Engineer: The target is the nicotinamide-nucleotide amidohydrolase PncC from Bacillota: MHQESICNTNVKEEVLNEAVGALLIERDMNVSLAESCTGGQVMKCLSDVPGSSRYLAGGVVSYSNDLKINLLGVPREIIEQYGAVSEQTARLMAEGVKKITGTSLGVGITGIAGPDGGTEQKPIGLVYIALSGEDKTICQRNVFRGQRSEVRSSATNKALEMLWRYLLDVDNVNCENS

The starting design is a 74-residue minibinder: SKEEKDYFLSELLKQYERLKKKYKKKLKKVKEAYEEASDSSDSDEVVKEFIKIRMRFKKRMLRLMRIILKLLRQ

Where is the site?

Analyst: It spans the target's helical residues from V11 to R27 and E161 to D169, plus the loop from D171 to S178. All structures and outcomes here are model predictions, not experimental results.

Engineer: Tell me whether the R54H, F57S mutant gains or loses affinity.

Analyst: It loses predicted affinity. Both substitutions shrink side chains in the binder's second helix, but neither the start nor the mutant can be placed reliably, so contacts offer no explanation. The start stays.

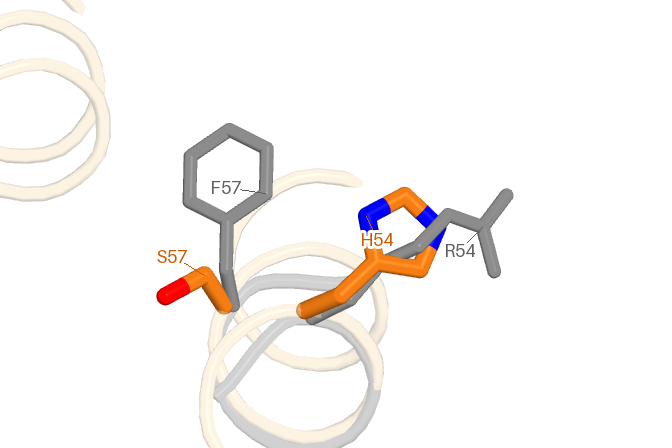
R54H and F57S, with the old binder overlaid on the new pose and no target residue near enough to draw; close-ups show old side chains gray, new ones orange and target residues blue. Each close-up shows one of several predicted models, with close polar atoms joined by dashes; the description keeps to bonds found in a majority of the models.

Engineer: What would you expect from D44V?

Analyst: Expect much stronger binding. The binder now takes a definite position, with V44 of its second helix against target K12. A small hydrophobic group probably suits the lysine's carbon chain, and is easier to bury than aspartate. This becomes the best design so far.

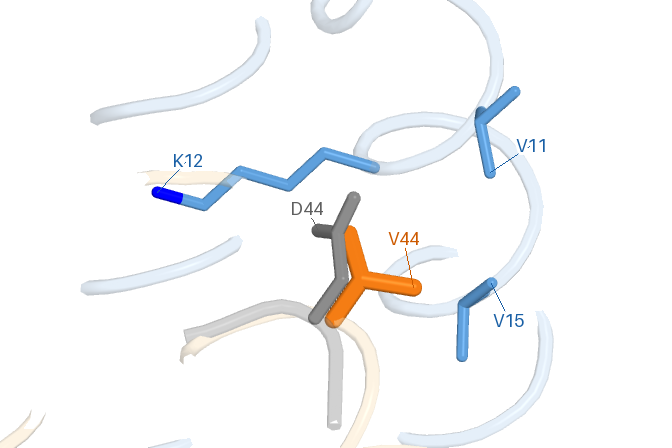
D44V beside target V11, K12 and V15.

Engineer: Assume L62R is introduced. Is binding predicted to drop?

Analyst: No, it's predicted to stay about level. The leucine only grazes target C175 and the arginine finds no lasting partner, so little seems at stake. We keep leucine.

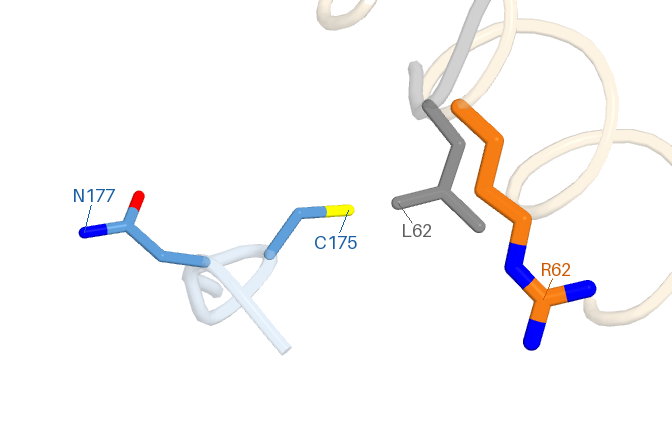
L62R with target C175 and N177.

Engineer: Explain what K24A, K31Q, V47I and K58L do together.

Analyst: They severely impair predicted binding, and are dropped. In the binder's first helix, K24 and K31 form salt bridges with target D171 and D169. Binder V47 nestles against target V15, L16 and W164, while K58 has no regular partner. The mutant has no reliable placement; lost charge pairs or crowding at 47 could be responsible.

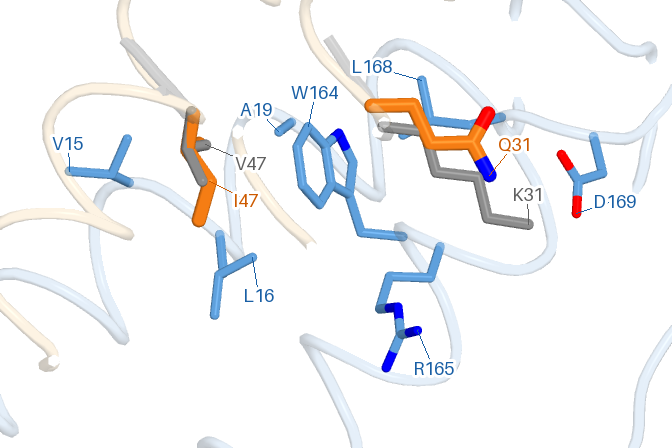
V47I and K31Q, overlaid on the earlier pose, near target V15, L16, W164 and D169.

Engineer: Does the Y34Q, V47I, R54Y mutant gain or lose affinity?

Analyst: It loses a great deal of predicted affinity, and its placement becomes uncertain. It gives up binder Y34, which hydrogen-bonds to target E161 and lies against W164 and R165, and binder R54, which pairs with target E26 and hydrogen-bonds to A22's backbone. V47I recurs, but is never seen alone, so the blame stays shared. None is kept.

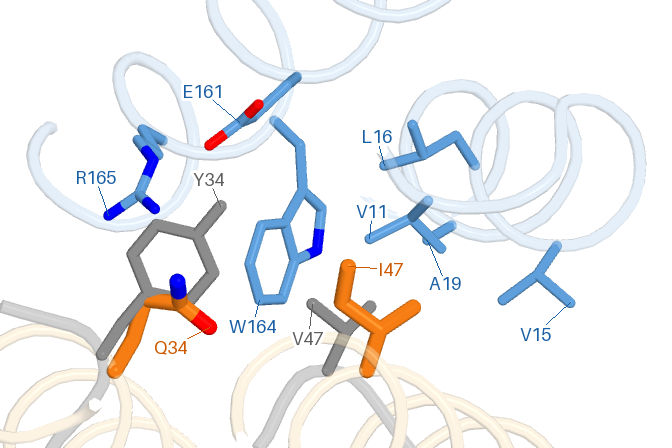
V47I and Y34Q near target V15, L16, E161, W164 and R165.

Engineer: What should I expect if E35D is applied?

Analyst: Expect stronger binding. Either acid, in the first helix, forms a salt bridge with target R165. That arginine loses contact with binder Y34 and ends up near the like-charged binder K31, so the contacts don't explain the gain. D35 carries forward.

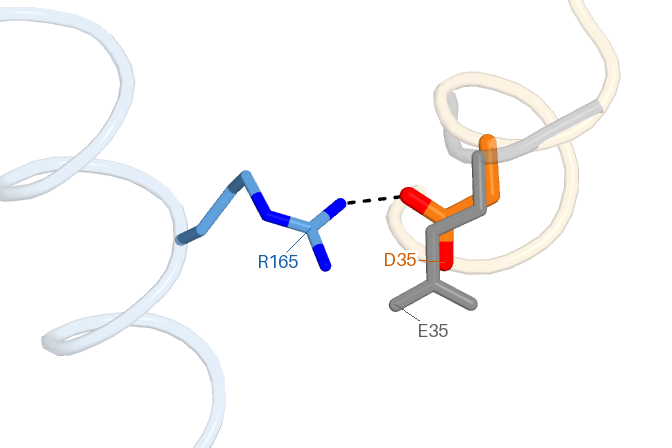
E35D with target R165.

Engineer: Assume S40D and S43E go in. Does predicted binding drop?

Analyst: No, it's predicted to rise. Both serines, early in the second helix, merely brush target K12, whereas both acids form salt bridges with it. Binder V44 also reaches target V11. The charge pairing plausibly outweighs E43's closeness to target E161 and binder Y23's lost contact with target V173. Both substitutions stay.

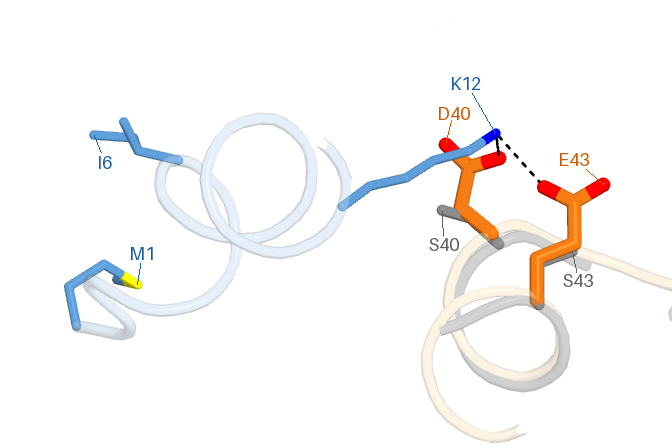
S40D and S43E with target M1, I6 and K12.

Engineer: Explain the effect of Y23Q, K31A, D40E and R54D.

Analyst: They sharply impair modelled binding. The binder shifts: position 23 hydrogen-bonds to target N172 instead of E26, A31 touches target W164 but cannot pair with D169, and E40 touches target K12 without a salt bridge. D54 puts a negative charge beside target E26, replacing attraction with likely repulsion. Binder L27 and V30 also leave target L168 and W164. No single cause stands out, and the set is discarded.

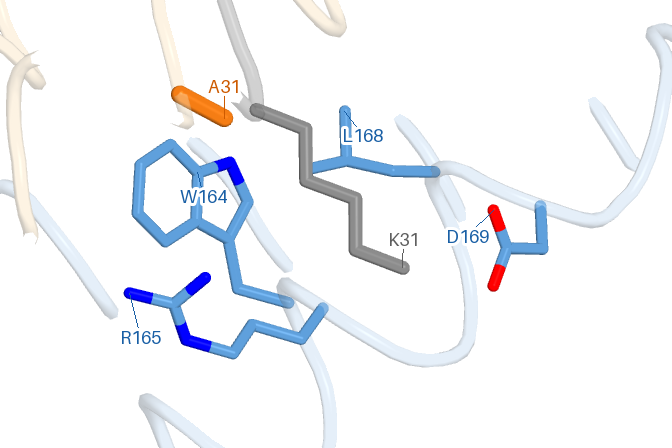
K31A with target W164, R165, L168 and D169.

Engineer: Tell me whether Y16F, M55E, K58M and L62R gain or lose affinity as a set.

Analyst: They gain predicted affinity, giving the best design so far. None of the old residues holds a steady contact. Now binder F16 meets target C175, M58 lies against E26, V173 and C175, and R62 against C175 and S178. Binder M65 reaches C175 too. Covering this loop with nonpolar atoms probably helps, despite binder E55 sitting near the like-charged target E18. L62R alone made little difference earlier, so it is unlikely to be the whole story.

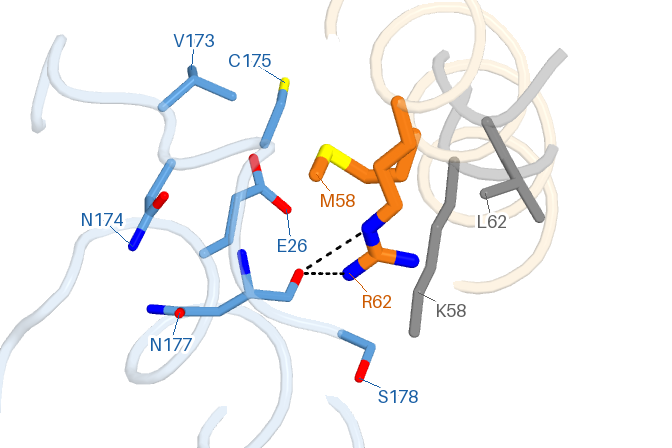
K58M and L62R with target E26, V173, C175 and S178.

Engineer: What would you expect with F50L?

Analyst: Expect far weaker binding. Binder F50, in the second helix, sits in a hydrophobic patch of target A19, L23, W164 and L168. With leucine the binder has no dependable position, suggesting the patch needs the ring's size and shape. F50 stays.

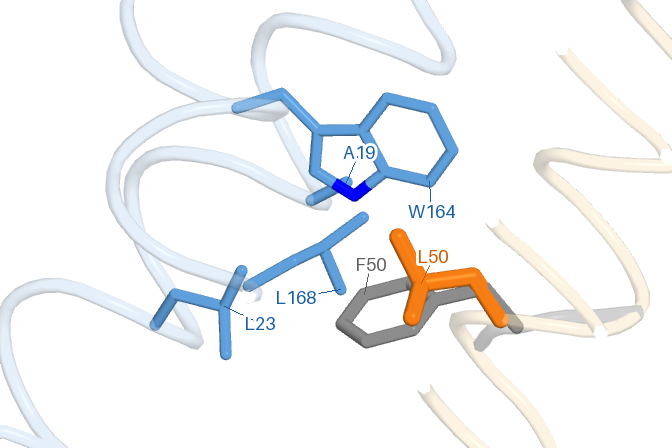
F50L, overlaid on the earlier pose, with target A19, L23, W164 and L168.

Engineer: Suppose Y23W is introduced. Is binding predicted to drop?

Analyst: Yes, it's predicted to drop. Tryptophan still hydrogen-bonds to target E26, but lacks tyrosine's close fit against E26 and V173, and binder M65 loses target C175. The larger ring seems to fit this spot less well, so tyrosine remains.

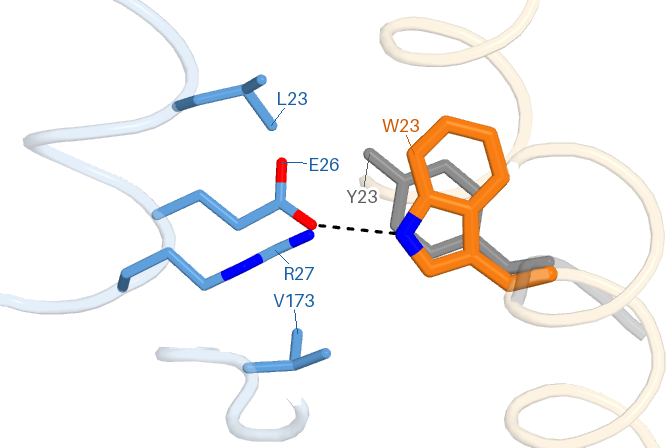
Y23W with target L23, E26, R27 and V173.

Engineer: Explain what I51L does to binding.

Analyst: It leaves predicted binding essentially unchanged. Leucine keeps isoleucine's contact with target E18 and adds A19, and binder E55 is no longer close to E18. These look favorable but yield no clear gain, so the substitution isn't adopted here.

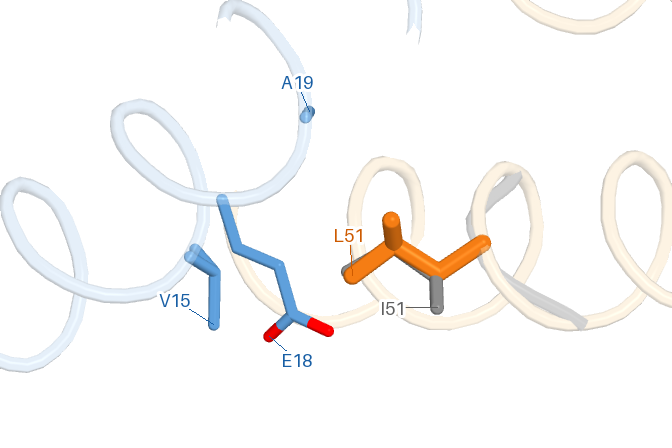
I51L with target V15, E18 and A19.

Engineer: Does the R62K mutant gain or lose affinity?

Analyst: Neither; predicted affinity is about the same. Lysine still rests on target C175 but misses S178, suggesting that contact matters little. Arginine stays.

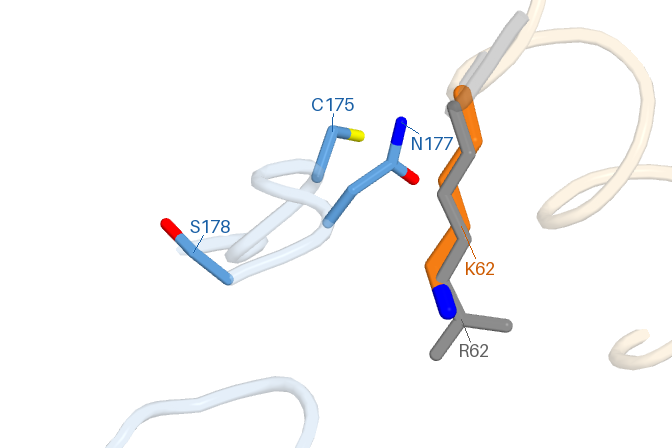
R62K with target C175, N177 and S178.

Engineer: What would you expect if F50W is applied?

Analyst: Expect much weaker binding. Tryptophan touches the same target A19, L23, W164 and L168, but binder F16 loses target C175 and binder Y23 loses E26. Extra bulk may disturb the fit farther along. Phenylalanine, which beats both a smaller and a larger side chain, is retained.

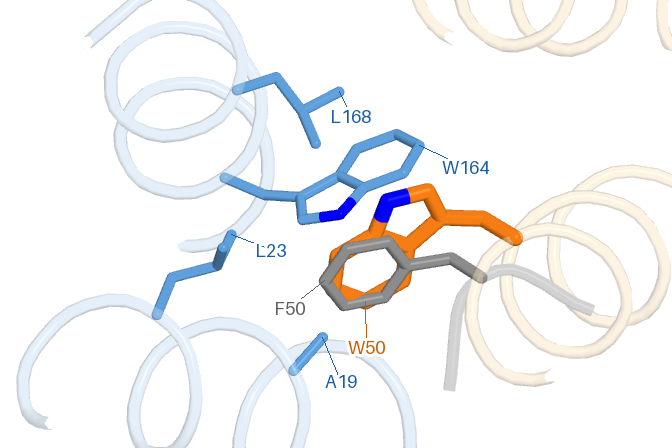
F50W with target A19, L23, W164 and L168.

Engineer: Assume L69I is made. Would predicted binding drop?

Analyst: No, it's predicted to hold level. Near the end of the second helix, leucine just skims target E176 and isoleucine makes no lasting contact. Neither offers the acid a polar partner. Nothing is carried forward.

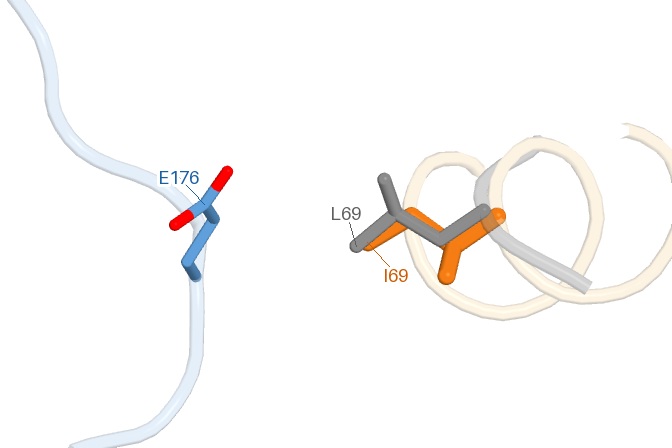
L69I with target E176.

Engineer: Explain what M65S does.

Analyst: It leaves computed binding about unchanged. Serine scarcely reaches target C175, where methionine rests, and binder M61 loses that contact too. Those contacts appear dispensable, though the design keeps methionine.

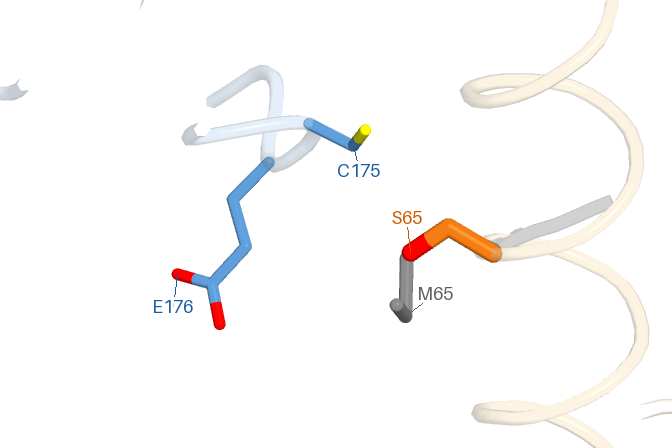
M65S with target C175 and E176.

Engineer: Tell me whether the K24Y, D35P mutant gains or loses affinity.

Analyst: It loses heavily in predicted affinity, with no trustworthy placement left. The substitutions remove the charges that pair with target D171 and R165, and proline may also distort the binder's first helix. Their effects can't be separated, and neither is kept.

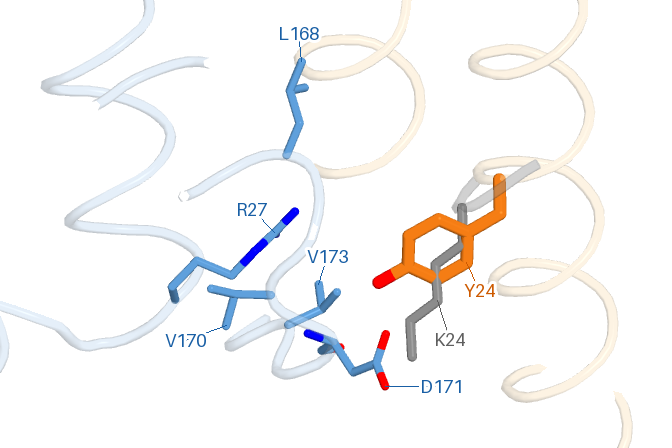
K24Y, overlaid on the earlier pose, with target R27, L168, D171 and V173.

Engineer: What would you expect from I51L, R54N and L69N together?

Analyst: Expect stronger binding. L51 again adds target A19. N54 trades arginine's salt bridge with target E26, and its contact with A22, for a hydrogen bond to E26, while binder Y23 switches its hydrogen bond from E26 to target R27. N69 hydrogen-bonds to target E176, which leucine only skims. Since I51L alone is neutral, the asparagines or the combination probably account for the gain. All are kept.

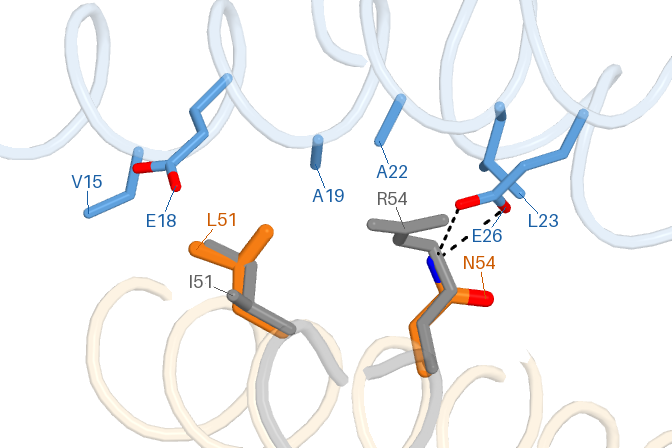
I51L and R54N with target E18, A19, A22 and E26.

Engineer: Which design is best overall?

Analyst: That last mutant, which has a confidently modelled interface and is predicted to bind far better than the start: SKEEKDYFLSELLKQFERLKKKYKKKLKKVKEAYDEASDDSDEVEVVKEFLKINERFMKRMRRLMRIINKLLRQ

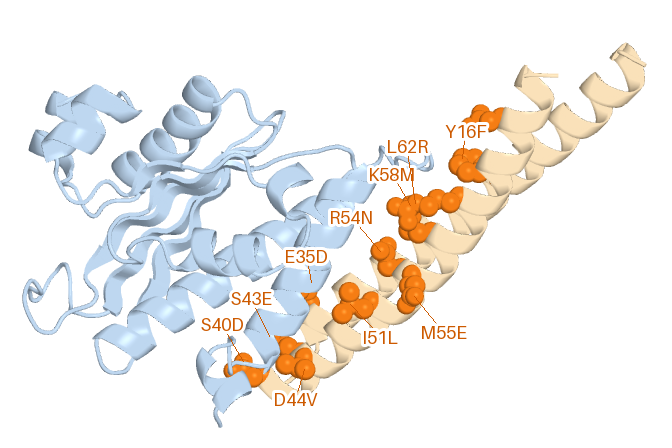
The final complex, with the target pale blue, the binder pale orange and side chains that differ from the start as orange spheres.

Engineer: So what does this target want from a binder?

Analyst: The predictions favor a hydrophobic center: phenylalanine at binder position 50 against target A19, L23, W164 and L168, and valine at 44 against target V11, K12 and V15. Binder L27, V30, Y34 and V47 complete the cover around target W164 and L168, though none is varied alone.

Around that, they favor complementary charges: binder acids at 40 and 43 for target K12, aspartate at 35 for R165, and lysines at 24 and 31 for D171 and D169. Tyrosine suits binder position 23, and the best design has asparagines at 54 and 69 for target E26 and E176. Binder F16 and M58 lie on the target's loop, where positions 62 and 65 look tolerant.

The predictions argue against aspartate at 44, leucine or tryptophan at 50, and tryptophan at 23. Removing the first helix's salt bridges, isoleucine at 47, proline at 35 and an acid at 54 also look risky, but that evidence comes only from combined substitutions.